A phenylalanine near the end of the target chain stands out at this site, because both helices of the starting binder reach its ring. The target is a DUF2344 domain-containing protein from Bacillota, and the binder is a 74-residue minibinder. Every complex described here is a computed model, and every binding outcome is a prediction rather than a measurement.

Target sequence: MKAKIRFDYKAEAGAGRKFFWQRHDLRQLAKDIRARNISLLRNLPFQGLSLETLDLEQEVYLVTEEANHQEVAYAPVEMVVEADSLGDLMPLTLREEFRKIKVLEPAELSLSNIDVERFLFRVNEEFRSEIE

Starting binder sequence: HRRRRRRRLSAEATRRLLRFADTLFMFAEEIAEQKKKRAAKGRGGGEDDANMERVYRGLLQPAYAALAIVRRNQ

Predicted complex (target, then binder):
């Protein structure tokens, strides 16, 4: 199956390091974080996943977080991945960088009982990890 | 119980649980879209539809559980 996945690589200012040059450095930091991760994306370390395409053309953008007034920069990546099953996409969707998933192929997704059981086991395993 | 009373959520733990719930909601939305595509083509119902529903609900359950944990520990 094929899916389109969006990642946003986040850069944020360190505590107590708020200078008027921060916006330029922050955008560059986000680009550097994205660049450091490109080789990982090109050679995905997850079983049953392979990268088909990688789109780096989207611009870095800034957001001011409302709760703490901290500026953050996001460097976007869109990728198309080939996956052996829906459950094999799970490691990507649980990454901190994850923002969006869209199933491209098949046009009509079909799941066996075993596929469902494996998927739900993985979801619940990740949930237990988050609450520990 | 003593362990639960002593376990207050940090701001970081709260953000992690909210993000976890949000990613599960986004995945569940894609599953719901796939169910809609099948129904629009007259292929709704049956074992495949039931399995899609199981995945959908199986994503929502831990997402809502994460939100409940955040609410209880505010």
């Amino acid at each position: 199956m094929k899916a389109k996945i969006r990642f946003d690589y986040k850069a944020e200012a360190g505590a107590g390091r708020k200078f008027f040059w921060q916006r330029h450095d922050l955008r560059q930091l986000a680009k550097d974080i994205r660049a450091r991760n490109i080789s990982l994306l090109r050679n995905l370390p997850f079983q049953g996943l392979s990268l088909e395409t990688l789109d780096l053309e989207q611009e870095v953008y800034l957001v001011t977080e409302e709760a703490n007034h901290q500026e953050v920069a996001y460097a976007p990546v869109e990728m198309v991945v080939e996956a052996d099953s829906l459950g094999d996409l799970m490691p990507l969707t649980l990454r901190e960088e994850f923002r969006k998933i869209k199933v491209l192929e098949p046009a009509e997704l079909s799941l066996s009982n075993i596929d469902v059981e494996r998927f739900l086991f993985r979801v619940n395993e990740e949930f237990r990890s988050e609450i520990e | 119980h003593r362990r639960r009373r002593r376990r207050r959520l940090s701001a970081e733990a709260t953000r992690r649980l909210l993000r976890f719930a949000d990613t599960l909601f986004m995945f569940a939305e894609e599953i719901a879209e796939q169910k809609k595509k099948r129904a629009a083509k007259g292929r709704g119902g049956g074992e495949d539809d039931a399995n899609m529903e199981r995945v959908y609900r199986g994503l929502l359950q831990p997402a809502y559980a994460a939100l409940a944990i955040v609410r209880r520990n505010q």

Each mutant is made from the best design so far, which at first is the starting design.

Q: True or false: with F20M and R54Y, the binder is no longer predicted to bind as well as the starting design.

A: True, it is predicted to bind far less well. On the binder's first helix, Phe20 lies against target Leu94, Glu126, Phe127 and Glu130, and methionine keeps all but Leu94. On the second helix, Arg54 rests on target Val116, whereas tyrosine only grazes Val116 and Leu120. Binder Leu17, Leu24 and Met26 also lose their contacts. The first helix may sit less snugly without the broad ring, but neither substitution can be blamed alone.

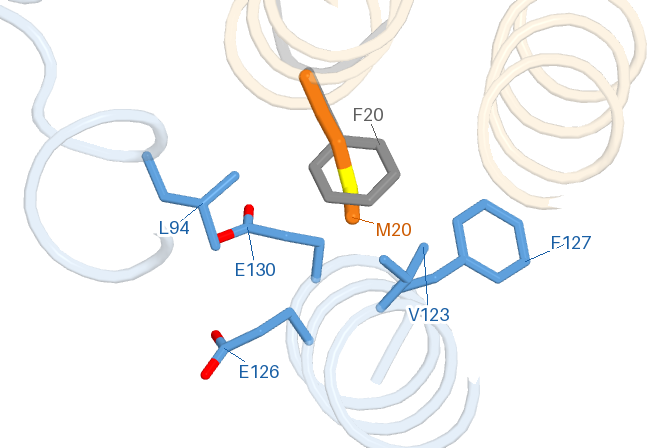
F20M beside target Leu94, Glu126, Phe127 and Glu130, with the old side chain in gray, the new one in orange and target residues in blue. Here and below, any dashes link polar atoms that lie close in one sampled model; the description keeps to bonds found in a majority of the models.

Q: Can you estimate whether I31P with K41R improves, impairs or maintains binding?

A: It likely impairs binding severely, and the model finds no reliable placement for this mutant. Binder Ile31 only brushes target Leu86 and Leu109, while Lys41, in the binder's loop, forms a salt bridge with target Glu108. Arginine keeps that positive charge, so proline is the likelier culprit: it lacks the backbone hydrogen bond donor that a helix relies on.

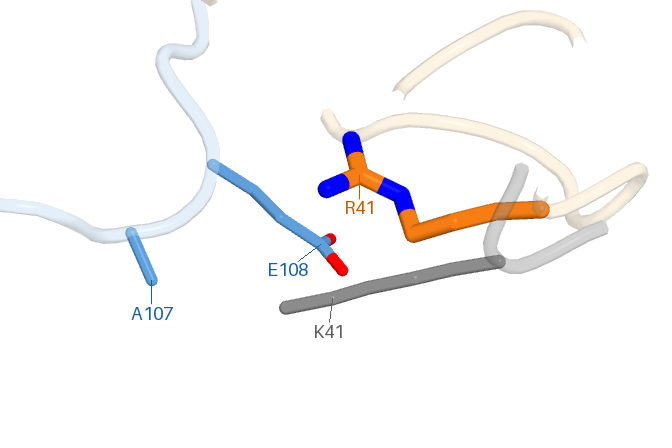
K41R near target Ala107 and Glu108, overlaid on the earlier design's pose.

Q: Which tag fits the predicted binding of the L59F mutant: better, worse or tie?

A: Worse, by a wide margin. Leu59, on the binder's second helix, sits against target Phe119, and with phenylalanine there the complex cannot be modeled with confidence. Both side chains are hydrophobic, so the trouble is probably the size and rigidity of the ring.

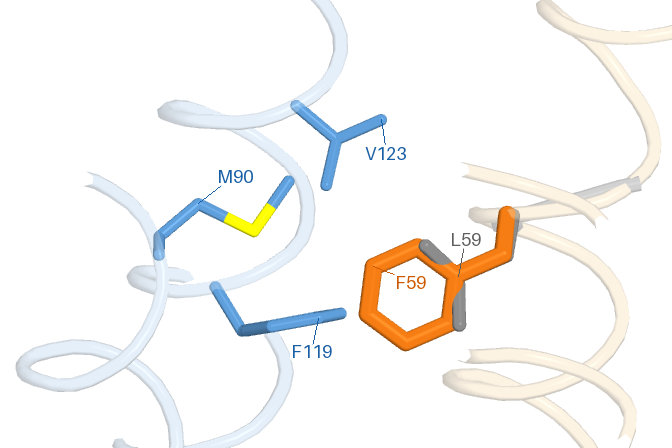
L59F with target Met90, Phe119 and Val123, overlaid on the earlier design's pose.

Q: Could you please tell me whether the mutant with L24I and E30D loses or gains affinity?

A: It loses a great deal of predicted affinity. On the binder's first helix, Leu24 touches target Val123, while Glu30 lies along a target strand, forming a salt bridge with Lys102 and a hydrogen bond to the Val103 backbone. The mutant has no dependable pose. Aspartate may be too short to reach the strand, and isoleucine's branching may fit poorly, but the effects cannot be separated.

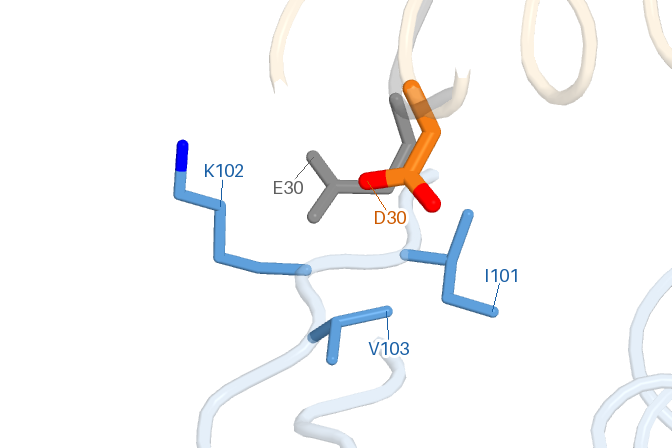
E30D beside target Ile101, Lys102 and Val103, shown in the earlier design's pose.

Q: True or false: with E47Q and R54W, predicted binding falls below that of the best design so far.

A: True, it is predicted to bind less well. On the binder's second helix, Gln47 keeps the hydrogen bond to target Asn113, and Trp54 meets target Val116 as arginine does. The differences lie on the first helix, where Arg16, Thr23 and Glu30 gain contacts while Leu24 and Met26 part from target Val123 and Phe98. The contacts at the substituted positions do not explain the decline.

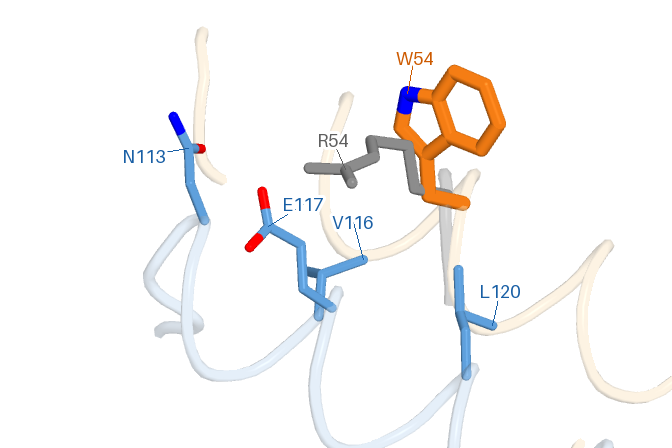
R54W among target Asn113, Val116, Glu117 and Leu120.

Q: Would you expect L17Y with F27S to improve, impair or maintain binding?

A: It is expected to impair binding greatly. Both positions are on the binder's first helix, where Leu17 leans on target Glu130 and Phe27 occupies a largely hydrophobic patch formed by target Leu86, Met90, Thr93, Ile101 and Phe119. No convincing complex emerges for the mutant. A small, polar serine would plausibly leave that patch uncovered, though the tyrosine may contribute too.

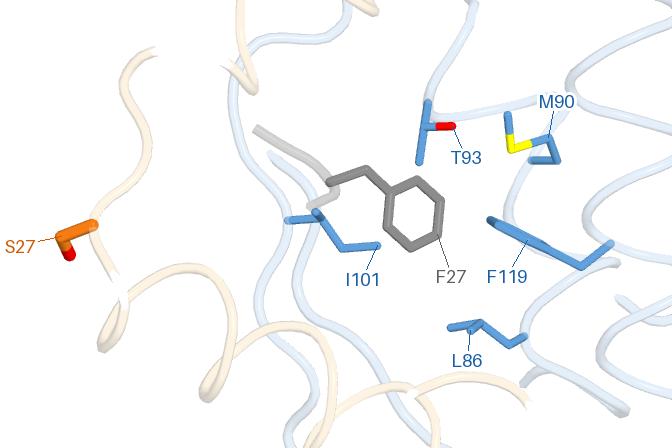
F27S facing target Leu86, Met90, Thr93, Ile101 and Phe119, shown in the earlier design's pose.

Q: How would you tag the mutant with F27I and P62Y: better, worse or tie?

A: Better, by prediction, and it becomes the best design so far. Binder Ile27 retains only target Thr93 from the phenylalanine's partners. On the second helix, Pro62 touches just target Phe127, whereas Tyr62 also reaches Val123 and Asn124 and hydrogen bonds to the latter. Elsewhere, binder Asn51 settles against target Leu111, and binder Glu30 loses its salt bridge. The tyrosine's reach, perhaps with the removal of a helical proline, may outweigh these losses, although the pair isolates neither substitution.

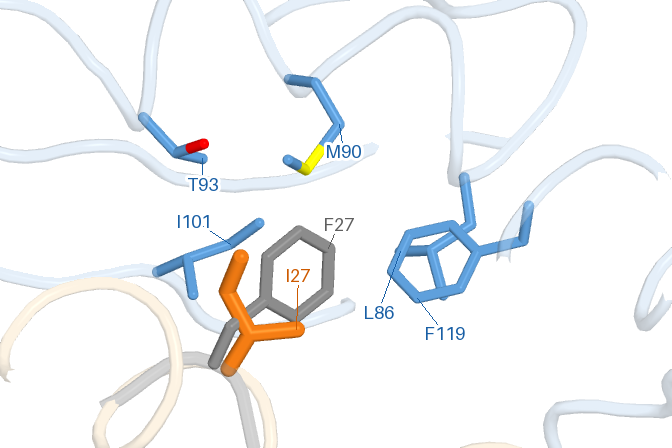
F27I with target Leu86, Met90, Thr93, Ile101 and Phe119.

Q: Would you kindly say whether E30R with V55L loses or gains affinity relative to the best design so far?

A: It loses much of its predicted affinity. Binder Arg30 hydrogen bonds to the backbone of target Ile101, giving up glutamate's contacts with Lys102 and Val103. On the second helix, Leu55 keeps target Val116 and Phe119 but trades Leu111 for Leu120. Other contacts shift too, and binder Gln34 loses its hydrogen bond to target Leu109. A positive charge near Lys102, extra bulk at position 55, or both could be responsible.

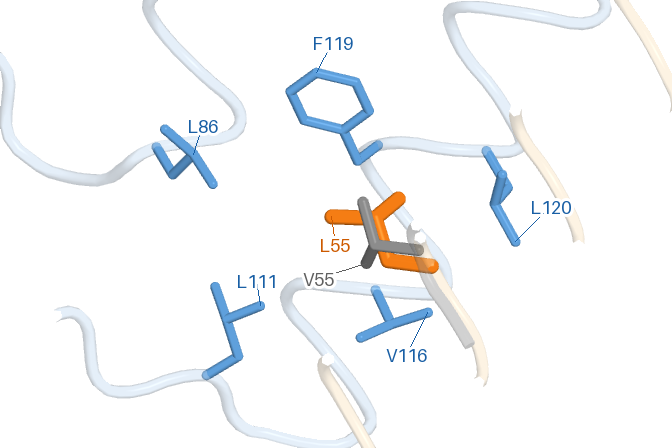
V55L among target Leu111, Val116, Phe119 and Leu120.

Q: True or false: with T23S, the binder is no longer predicted to bind as well as the best design so far.

A: False; it is predicted to bind better, and T23S is carried forward with F27I and P62Y. Before the substitution, Thr23 on the binder's first helix hydrogen bonds to the backbone of target Thr93 and presses against Thr93 and Phe98. Serine keeps the bond and the Phe98 contact. No new contact explains the gain, but shedding a methyl group may let the hydroxyl sit more comfortably.

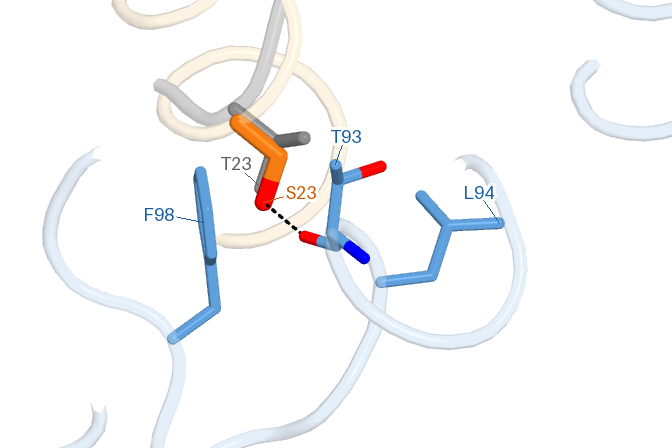
T23S beside target Thr93, Leu94 and Phe98.

Q: What is your estimate for E47Q alone: does it improve, impair or maintain binding?

A: It is expected to maintain binding, and the substitution is not kept. Glutamate and glutamine at binder position 47 both hydrogen bond to target Asn113, so the charge seems dispensable. This points toward R54W as the cause of the earlier decline with E47Q, although the surrounding design has since changed.

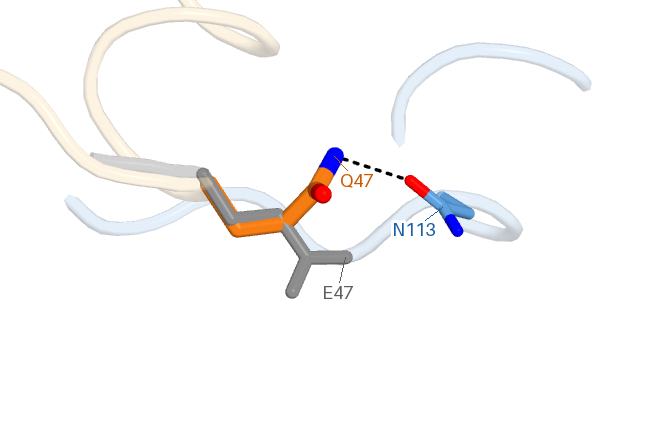
E47Q next to target Asn113.

Q: Better, worse or tie: which tag does the D48Q mutant get?

A: Tie, in predicted binding, so Asp48 stays. This residue on the binder's second helix hydrogen bonds to target Ser110. Glutamine keeps that bond, lies against Ser110 and Leu111, and adds a bond to the Leu111 backbone. However, binder Glu47 loses its bond to target Asn113, and binder Asn51 and Val55 no longer nestle against Leu111. The gains and losses appear to cancel.

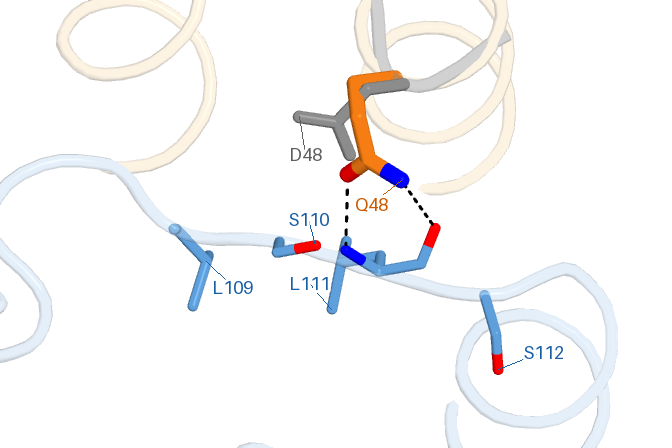
D48Q along target Leu109, Ser110, Leu111 and Ser112.

Q: Could you please tell me whether the mutant with D22N and I27F loses or gains affinity?

A: Neither gain nor loss is predicted, and neither substitution is kept. Position 22, on the binder's first helix, makes no lasting contact with the target as aspartate or asparagine. The restored Phe27 again reaches target Leu86, Met90, Ile101 and Phe119 as well as Thr93, and binder Ser23 gains a hydrogen bond to Thr93. Unless D22N masks a benefit, the ring's wider coverage adds little. The tie also suggests that the earlier gain from F27I and P62Y comes mainly from the tyrosine.

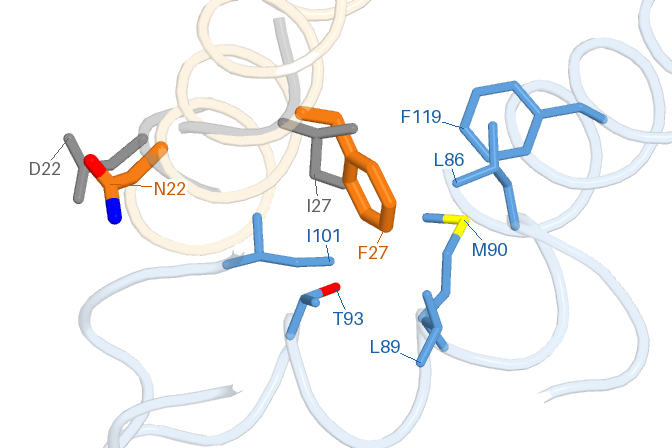
I27F and D22N, shown with target Leu86, Met90, Thr93, Ile101 and Phe119.

Q: True or false: with N51I, predicted binding falls below that of the best design so far.

A: True, it is predicted to be far weaker. Asn51, on the binder's second helix, hydrogen bonds to target Asn113 and the Leu111 backbone while touching Leu111 and Val116. Isoleucine has no polar side-chain atoms and merely rests on Leu111. Binder Glu47 and Asp48 lose their hydrogen bonds too, and Val55 leaves Leu111, suggesting that asparagine holds this whole stretch against the target loop.

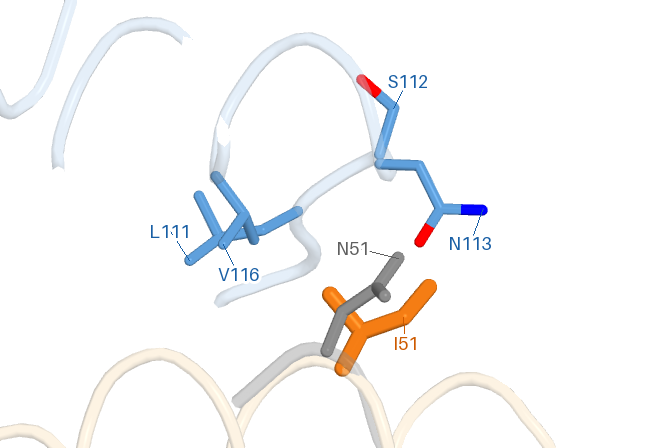
N51I with target Leu111, Ser112, Asn113 and Val116.

Q: Can you estimate whether L24V with N51W improves, impairs or maintains binding?

A: It is predicted to impair binding heavily, and the binder's position becomes uncertain. Valine is shorter than binder Leu24 and may not reach target Val123. Bulky tryptophan is unlikely to reproduce the bonds from binder Asn51 to target Leu111 and Asn113. Given the N51I result, losing asparagine could be enough, but valine's share is unknown.

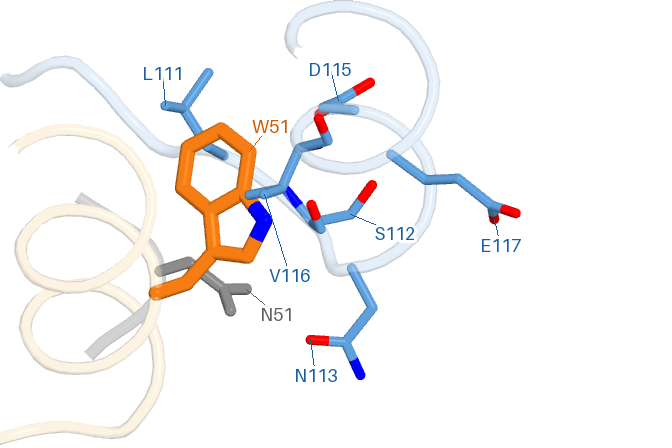
N51W near target Leu111, Asn113 and Val116, overlaid on the earlier design's pose.

Q: Which tag suits the I31M mutant: better, worse or tie?

A: Worse, with a sharp drop in predicted binding and no trustworthy model of the complex. Ile31, on the binder's first helix, only skims target Leu86 and Leu109, so its contacts do not explain so large an effect. Its compact, branched shape may support the binder's fold or fit in a way that neither methionine nor proline can.

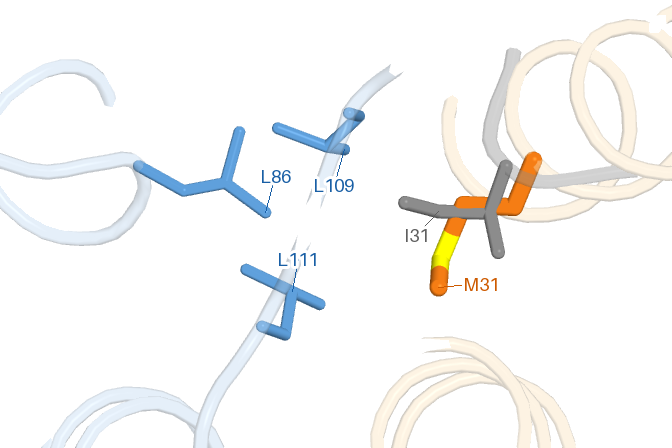
I31M beside target Leu86, Leu109 and Leu111, shown in the earlier design's pose.

Q: Would you kindly say whether the mutant with L24W and Y62E loses or gains affinity?

A: It loses a great deal of predicted affinity and has no settled binding pose. Binder Leu24 and Tyr62 both meet target Val123, and the tyrosine also covers Asn124 and Phe127. Tryptophan may crowd this helix face, while glutamate would replace an aromatic ring with a charge beside hydrophobic residues. Either could account for the result.

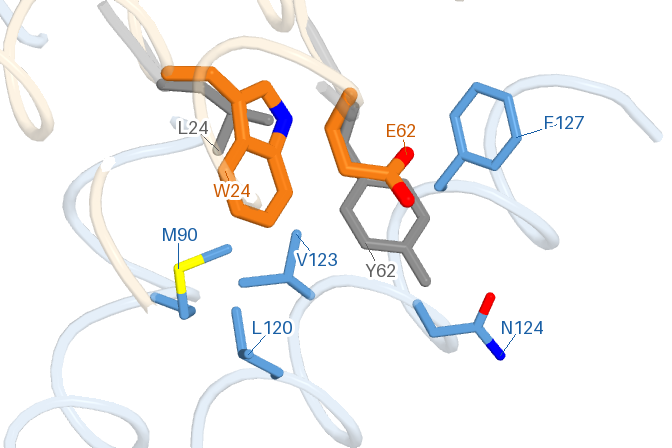
Y62E and L24W near target Met90, Val123, Asn124 and Phe127, overlaid on the earlier design's pose.

Q: Which design comes out best overall?

A: The one carrying T23S, F27I and P62Y. It is predicted to bind far better than the starting design, and its interface is modeled with confidence.

Final binder sequence: HRRRRRRRLSAEATRRLLRFADSLFMIAEEIAEQKKKRAAKGRGGGEDDANMERVYRGLLQYAYAALAIVRRNQ

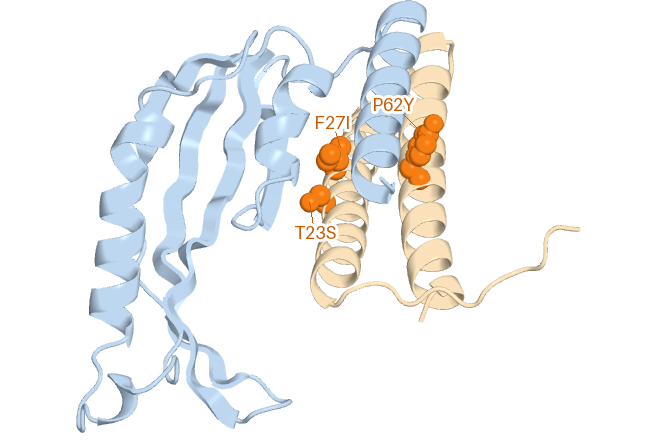
The whole final complex, with the target in pale blue, the binder in pale orange and the side chains that differ from the start as orange spheres.

Q: What does this target want from a binder?

A: The predictions favor a closely fitted hydrophobic face bordered by polar contacts. Against the target's helices, they favor binder Phe20, Leu24, Val55 and Leu59, with a tyrosine at 62 that can cover target Phe127 and bond to Asn124, though much of this evidence comes from paired substitutions. Binder position 27 accepts isoleucine or phenylalanine, position 23 prefers serine's small hydroxyl side chain, and position 31 does best with isoleucine. Along the target's loop and strand, the favored design keeps the hydrogen bonds of Asn51 and Glu30, while positions 47 and 48 tolerate a neutral glutamine.

The clearest things to avoid are a ring at 59, methionine at 31 and a hydrophobic replacement for Asn51. The paired mutants also argue, less directly, against proline at 31, serine at 27, aromatics at 54, glutamate at 62, and reshaping Phe20, Leu24, Glu30 or Val55.